# A nanobody against a Massilia phasin domain protein

The target was a phasin domain-containing protein from Massilia, and the binder a 117-residue nanobody.

Target sequence: MERDENKRQPSSNDGPAGQAGSSVDRLRPWRRISSQLVALIGESGFCALFGRALRTMAVRYEWLSVNAARKSIDGLLSELERDLAGAERAMADIANAELLNTFTRQLSTLIGEALTARLLAHATAPEQDGPEDVQEHK

Starting design: EVQLVESGGGLVQPGGSLRLSCVGSGRTSSFVSMGWYRQAPGQEPEFLARIFFASITEYADSVKGRFTISRDLAKSTVYLQMDYLKPEDTAVYYCNALLLADFTDAWGQGTQVTVSS

Backbone model:
């Protein structure tokens, strides 16, 4: 039971899985990760790692204007959301993914790869609570 | 739209090796993770390995030490190197990607791996 996030099934999909693509929530992984991580390293720890990741990327992503020294998760994520919403969609996706990668690599250095992987798997687990007929999803 | 296409499956003798590839089309920078599952007939799908972004890997105990996952962020491709294959590794192998936008899965069609003498 500890690895519910590993219970996924291949499925035959008739249509694309992109009906939610027009309302993309690029901040969802950040909110999921931060809610898990605050218990371990606190809000200040999250903000320090986030700011470090931003500074690491600053040269390549000059259009990101998030204040890397901000001490509030809500503030950091609100500014990130604004910057990503103002950018071209493909570039916003690339930047967000790279920021997540940089942050999680730094986190792994701090708390180890095994715990980092477990946290990421939990934070990104799908919600599977429909009592639908047996069909192959995914 | 995201599509995943596996290749590299086939028939191999016990102790042999195969390398699976999975090529994604679309915006591959929008994946939280890519990974591999397998399913034998009448069985539940079994998680094998996943890589979060380009660096954080996780393996099922049953394949740790024999299988290696890798990914290049610059390419839309994830690989599974499978060494020391055994008859119980016979299954259809599926590539999986978890989309960043809505945390839904994309799946490939599967590639058959058969390990027999």
């Amino acid at each position: 039971m500890e690895r519910d996030e590993n219970k996924r099934q291949p499925s035959s999909n008739d249509g694309p899985a992109g009906q939610a693509g027009s309302s993309v929530d690029r901040l969802r992984p950040w909110r999921r990760i931060s809610s898990q991580l605050v218990a371990l390293i606190g809000e200040s720890g999250f903000c320090a790692l986030f700011g470090r990741a931003l500074r690491t990327m600053a040269v390549r992503y000059e259009w990101l204007s998030v204040n890397a020294a901000r001490k509030s998760i809500d503030g950091l994520l609100s500014e990130l959301e604004r910057d990503l919403a103002g950018a071209e969609r493909a570039m916003a996706d690339i930047a967000n993914a790279e920021l997540l990668n940089t942050f999680t690599r730094q986190l792994s250095t701090l708390i180890g790869e095994a715990l980092t992987a477990r946290l990421l798997a939990h934070a990104t687990a799908p919600e599977q609570d429909g009592p639908e007929d047996v069909q192959e999803h995914k | 739209e995201v599509q995943l296409v596996e290749s590299g499956g086939g028939l191999v003798q016990p102790g042999g090796s195969l390398r699976l590839s999975c090529v994604g089309s679309g915006r591959t920078s929008s994946f939280v993770s890519m990974g591999w599952y397998r399913q034998a007939p009448g069985q539940e799908p079994e998680f094998l390995a996943r890589i979060f972004f380009a660096s954080i890997t996780e393996y099922a105990d049953s394949v740790k030490g024999r299988f290696t996952i890798s990914r290049d962020l610059a390419k839309s491709t994830v690989y599974l190197q499978m060494d020391y294959l055994k008859p119980e590794d016979t299954a259809v192998y599926y590539c999986n990607a978890l989309l960043l936008a809505d945390f839904t899965d994309a799946w490939g069609q599967g590639t058959q791996v058969t390990v027999s003498s």

All structures were computed, and every statement about binding is a prediction from a modeled interface rather than a measurement. Residues are numbered sequentially along each chain.

The starting design laid CDR2 against the target's helical surface from Leu100 to Ala121. CDR3 reached target Val24, Arg28, Pro29 and Thr124, CDR1 lay near target Arg89 and Asp93, and the framework met the target's N-terminal segment. Each design was compared with the parent sequence, meaning the best one so far.

## CDR1

When Arg27Tyr was introduced, predicted binding loosened. Binder Arg27 had formed a salt bridge with target Asp93, although it also lay near the like-charged Arg89. Tyrosine gave up that charge, but the design could not be placed reliably, so the cause remained uncertain.

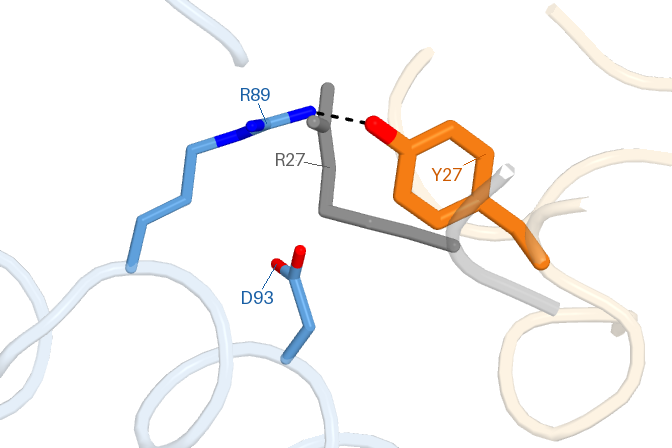
Arg27Tyr near target Arg89 and Asp93, with the old side chain gray, the new one orange and target residues blue. In every panel, a dashed line is a polar contact in that particular model; only those that persist from model to model count as bonds in the text.

Val32Asp was a downgrade to predicted binding. Binder Val32 had rested against target Thr124, and the variant had no dependable pose. A carboxylate was probably costly to shield from water there.

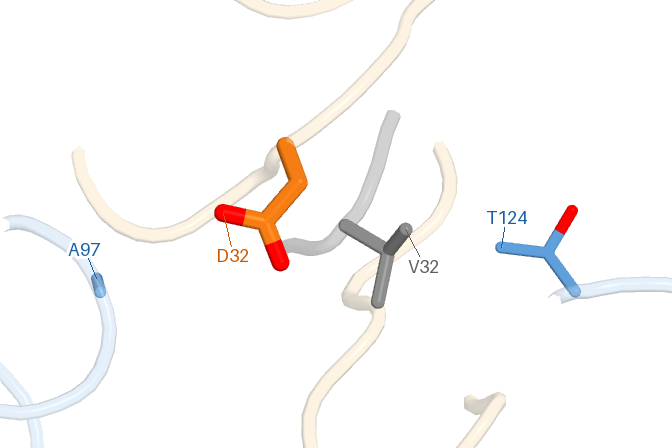
Val32Asp with target Ala97 and Thr124.

## CDR2 positions 54 and 58

The Ala54Gly/Glu58Leu change increased the computed affinity. Binder Ala54 had only grazed target Asn101, whereas glycine hydrogen-bonded to it through the backbone, perhaps because losing the methyl allowed a closer approach. Position 58 traded a salt bridge with target Arg3 for nonpolar contact with Met1, and binder Tyr37 moved its hydrogen bonding from target Arg8 to Glu5. Neither mutation could be credited alone, and both entered the parent sequence.

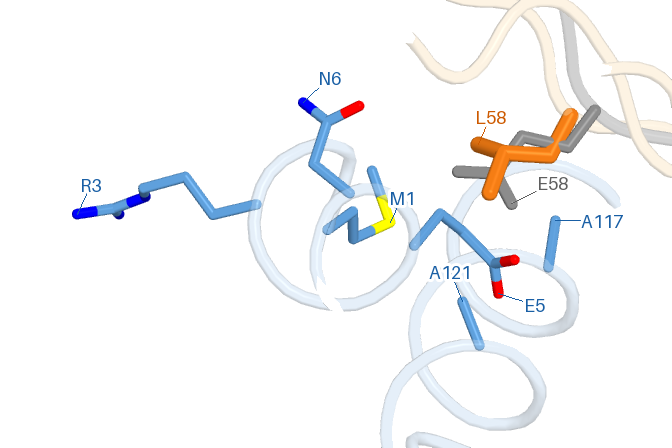
Glu58Leu with target Met1, Arg3, Glu5, Asn6, Ala117 and Ala121.

With Gly54Asp, the binder was predicted to hold the target far less firmly. No trustworthy pose emerged. Aspartate plausibly crowded the spot where the glycine backbone had met target Asn101.

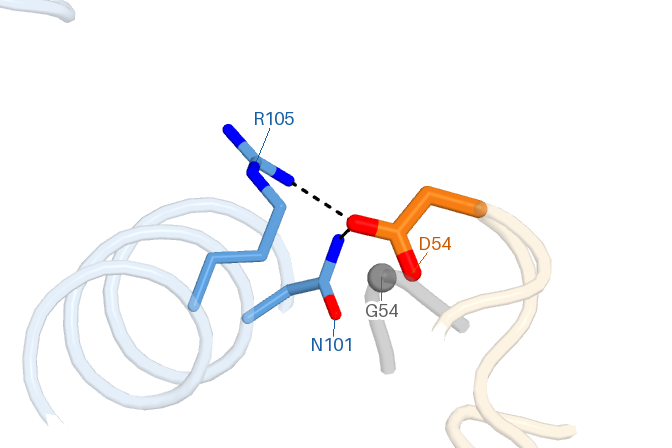
Gly54Asp beside target Asn101 and Arg105.

## CDR3 and its neighbors

Introducing Leu98Ile/Leu100Phe gave looser predicted binding. Binder position 98 left target Thr124 for Arg8. The phenylalanine kept target Pro29 but lost target Ala97 and Leu100, and binder Gly54 lost its bond to Asn101. Both replacements were hydrophobic, so shape seemed the likelier problem.

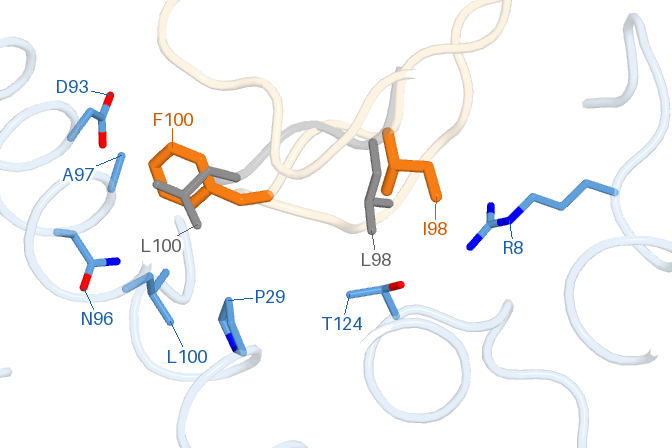
Leu98Ile/Leu100Phe among target residues including Arg8, Pro29, Ala97, Leu100 and Thr124.

Gly54Tyr/Leu100Met was a large downgrade in the prediction, leaving no credible pose. Methionine preserved the nonpolar character that had faced target Pro29, while tyrosine put a whole ring where the backbone had approached target Asn101. The ring was the stronger suspect, though this pair could not establish that.

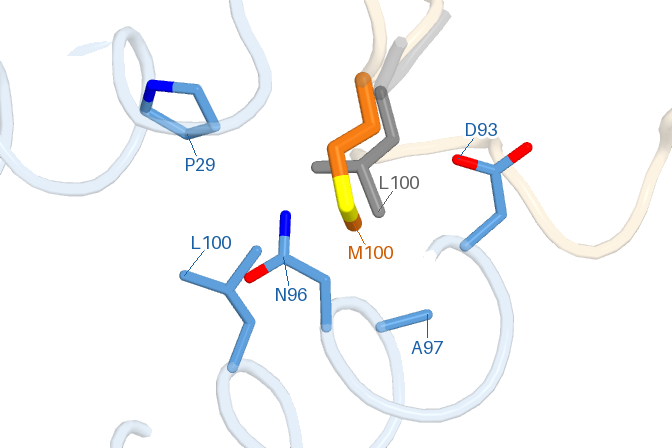
Leu100Met laid onto the parent's pose, near target Pro29, Ala97 and Leu100.

The Leu100Ile/Phe103Leu change sharply decreased the expected affinity, and the binder's placement became uncertain. Both original side chains had touched target Pro29, with binder Phe103 also covering Arg28 and Thr124. Branching nearer the backbone at 100, losing the ring at 103, or both may have undone that fit.

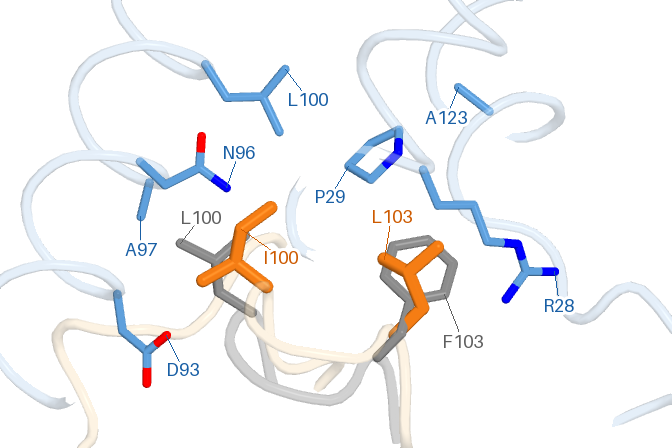
Leu100Ile/Phe103Leu among target residues including Arg28, Pro29, Ala97 and Leu100.

With Asn96Tyr/Leu98Ile, the modeled hold was much weaker. The binder shifted, and its Tyr37 let go of target Glu5. Binder Asn96 had brushed target Arg8, and the tyrosine merely brushed Pro126, so its bulk apparently added little. Position 98 left target Thr124 for Pro126.

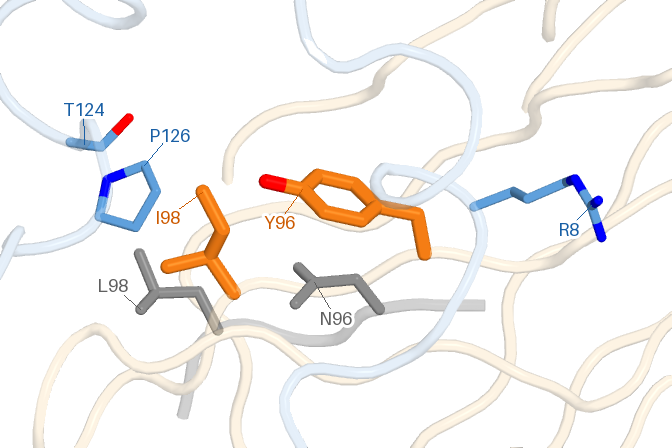
Asn96Tyr/Leu98Ile with target Arg8, Thr124 and Pro126.

When Phe103Trp was introduced, predicted binding tightened greatly. Tryptophan kept the contacts with target Arg28, Pro29 and Thr124 and also reached Arg32. Its broad indole probably suited a surface of proline and long arginine side chains. In CDR2, the backbones of binder Phe53 and Gly54 gained hydrogen bonds to target Thr104, although binder Leu100 lost target Ala97 and Leu100. Trp103 joined the parent sequence.

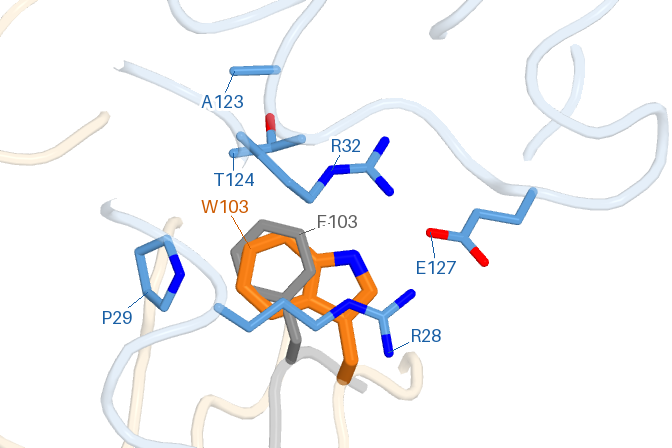
Phe103Trp among target residues including Arg28, Pro29, Arg32 and Thr124.

## CDR2 along the target helices

Phe53Ile was a severe downgrade to computed binding. The binder's ring had spanned target Pro29, Leu100 and Thr104. In a shifted pose, isoleucine sat against target Ala97, Leu100 and Asn101, and the backbone bonds to Thr104 disappeared. The shorter side chain seemed unable to bridge the two helices.

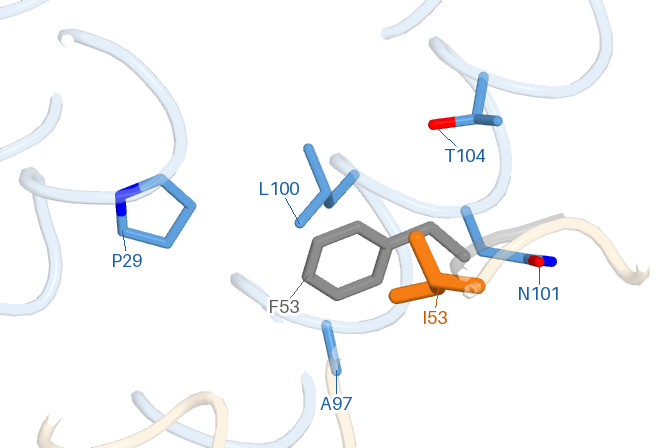
Phe53Ile with target Pro29, Ala97, Leu100, Asn101 and Thr104.

The Ile56Val/Thr57Ile change greatly decreased the predicted affinity and yielded no reliable pose. Binder Ile56 had lain along target Glu113, Thr116, Ala117 and Leu120, while Thr57 bonded to Glu113 through its backbone. Valine offered less nonpolar surface and isoleucine removed a hydroxyl near the acid, and either could have mattered.

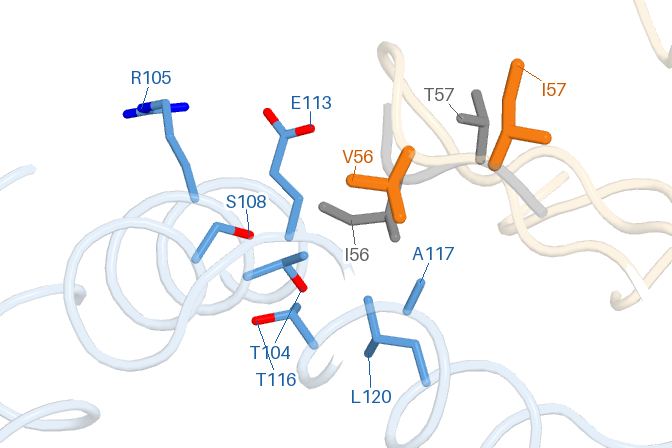
Ile56Val/Thr57Ile near target residues including Glu113, Thr116, Ala117 and Leu120.

With Phe53Leu, the binder was expected to hold less firmly. Leucine preserved the backbone bond to target Thr104 and the contact with target Leu100, but lost Pro29, while binder Trp103 lost target Arg32. This again suggested that the ring's reach mattered.

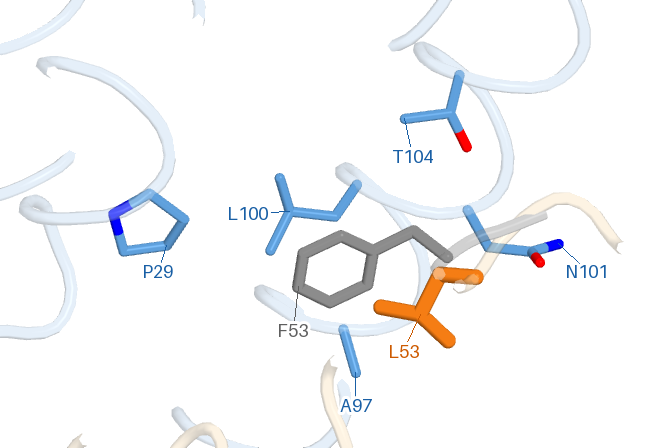
Phe53Leu with target Pro29, Ala97, Leu100, Asn101 and Thr104.

Introducing Gly54Asp into the Trp103 parent gave far looser predicted binding, with no settled pose. The glycine backbone had by then bonded to target Asn101 and Thr104. Even with target Arg105 nearby as a possible charge partner, aspartate apparently did not fit.

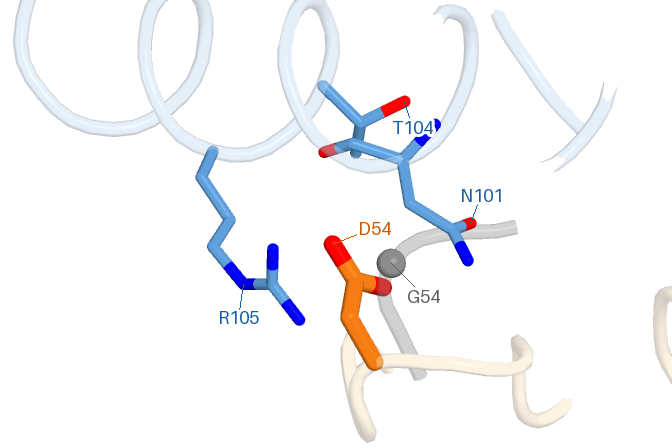
Gly54Asp beside target Asn101, Thr104 and Arg105.

## The CDR loops and the target's C-terminal side

Arg27Val/Asp105Tyr was an upgrade to predicted binding. Valine made no lasting target contact but removed a positive charge from beside target Arg89. Position 105 exchanged a salt bridge with target Arg8 for contact with Pro126, a natural partner for an aromatic ring. The pose shifted: binder Tyr37 released target Glu5, while binder Val32, Leu98 and Leu100 gained target Thr124, Pro126 and Val24, respectively. Both mutations were carried forward, their separate contributions unresolved.

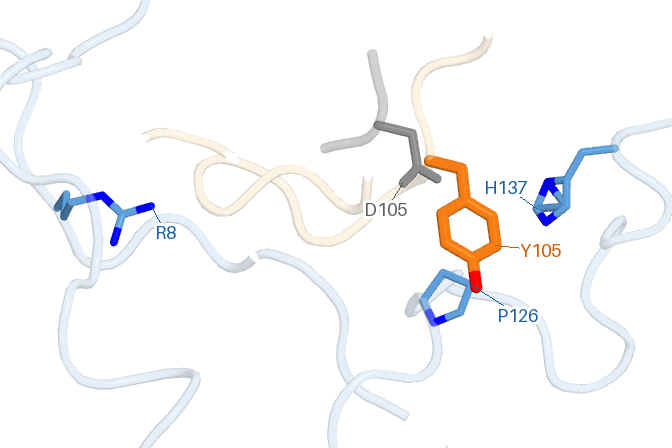
Asp105Tyr with target Arg8, Pro126 and His137.

The Leu100Met change left the computed affinity about the same. Methionine kept target Pro29 but lost Val24, and binder Leu98 lost target Pro126. A flexible nonpolar chain seemed adequate here, which fitted the earlier suspicion of Gly54Tyr. The parent sequence kept leucine.

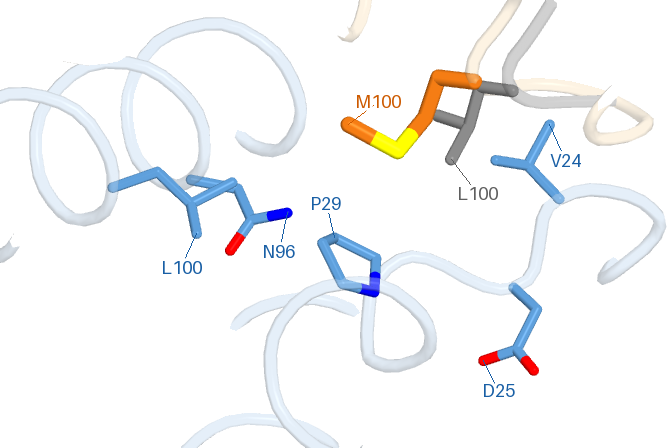
Leu100Met among target residues including Val24, Pro29 and Leu100.

With Phe53Leu in this parent, the modeled hold was far weaker. The ring had also come to touch target Ile33, and leucine reached neither that residue nor Pro29. The pose moved, breaking hydrogen bonds from binder positions 53, 57 and 103 to target Thr104, Glu113 and Ala125, respectively. Phe53 appeared to help seat both loops.

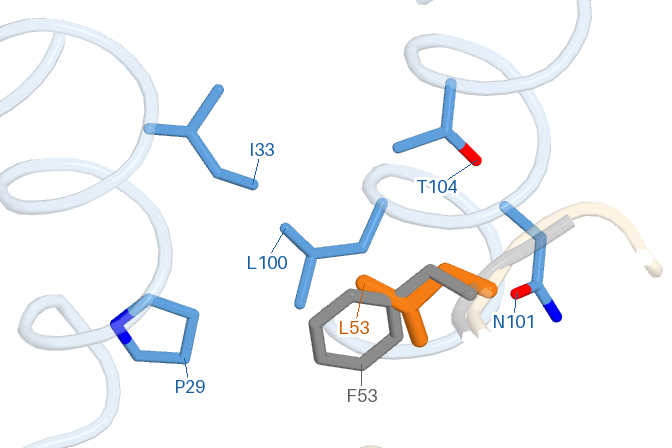
Phe53Leu with target Pro29, Ile33, Leu100, Asn101 and Thr104.

When Tyr105Val was introduced, predicted binding loosened. Both side chains touched target Pro126, so the contacts did not explain the difference, though a flat ring might cover proline better.

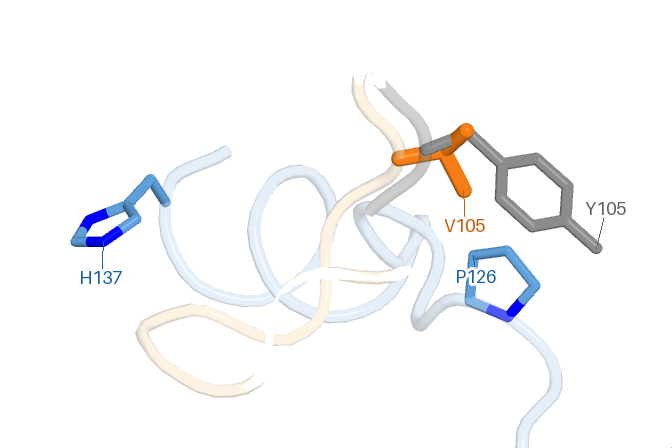
Tyr105Val with target Pro126 and His137.

Phe53Leu/Trp103Leu was a large downgrade in the prediction, with no convincing pose. It removed both binder rings that met target Pro29. Trp103 had stretched from target Arg28 and Arg32 to Pro126 and Glu127, and hydrogen-bonded to the backbone of Ala125. Leucine could hardly have replaced that, but Phe53Leu was already costly alone, so the second mutation's share was unknown.

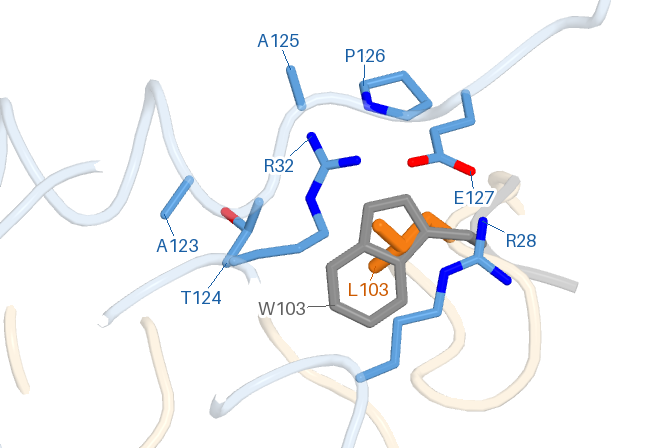
Trp103Leu laid onto the parent's pose, near target Arg28, Arg32 and Ala123 through Glu127.

## The resulting interface

The best design carried Arg27Val/Ala54Gly/Glu58Leu/Phe103Trp/Asp105Tyr. It had a confidently modeled interface and was predicted to bind far better than the starting design.

Final sequence: EVQLVESGGGLVQPGGSLRLSCVGSGVTSSFVSMGWYRQAPGQEPEFLARIFFGSITLYADSVKGRFTISRDLAKSTVYLQMDYLKPEDTAVYYCNALLLADWTYAWGQGTQVTVSS

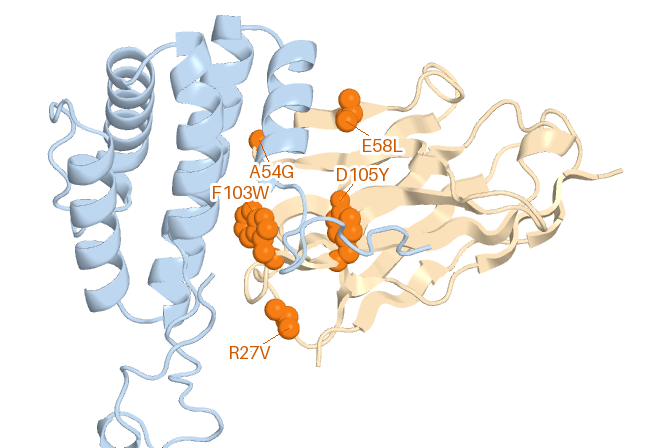
The final complex, with the target pale blue, the binder pale orange and the side chains that differ from the start as orange spheres.

The predictions favored aromatic side chains at three binder positions: Phe53 bridging target Pro29, Ile33, Leu100 and Thr104; Trp103 spanning target Arg28, Arg32 and the Thr124 to Glu127 stretch; and Tyr105 against target Pro126. They also favored glycine at 54, with its backbone close to target Asn101, Thr104 and Arg105.

Around these, the preferred design kept nonpolar binder residues Val32 and Leu98 on target Thr124, and Phe52, Ile56 and Leu58 along the helix bearing target Ala117 and Leu120. Binder Thr57 hydrogen-bonded to target Glu113, and either leucine or methionine served at binder position 100. The starting salt bridges proved dispensable in the models. The predictions argued against aspartate at 32 or 54, probably against bulk at 54, and against shrinking the aromatic positions to aliphatic side chains.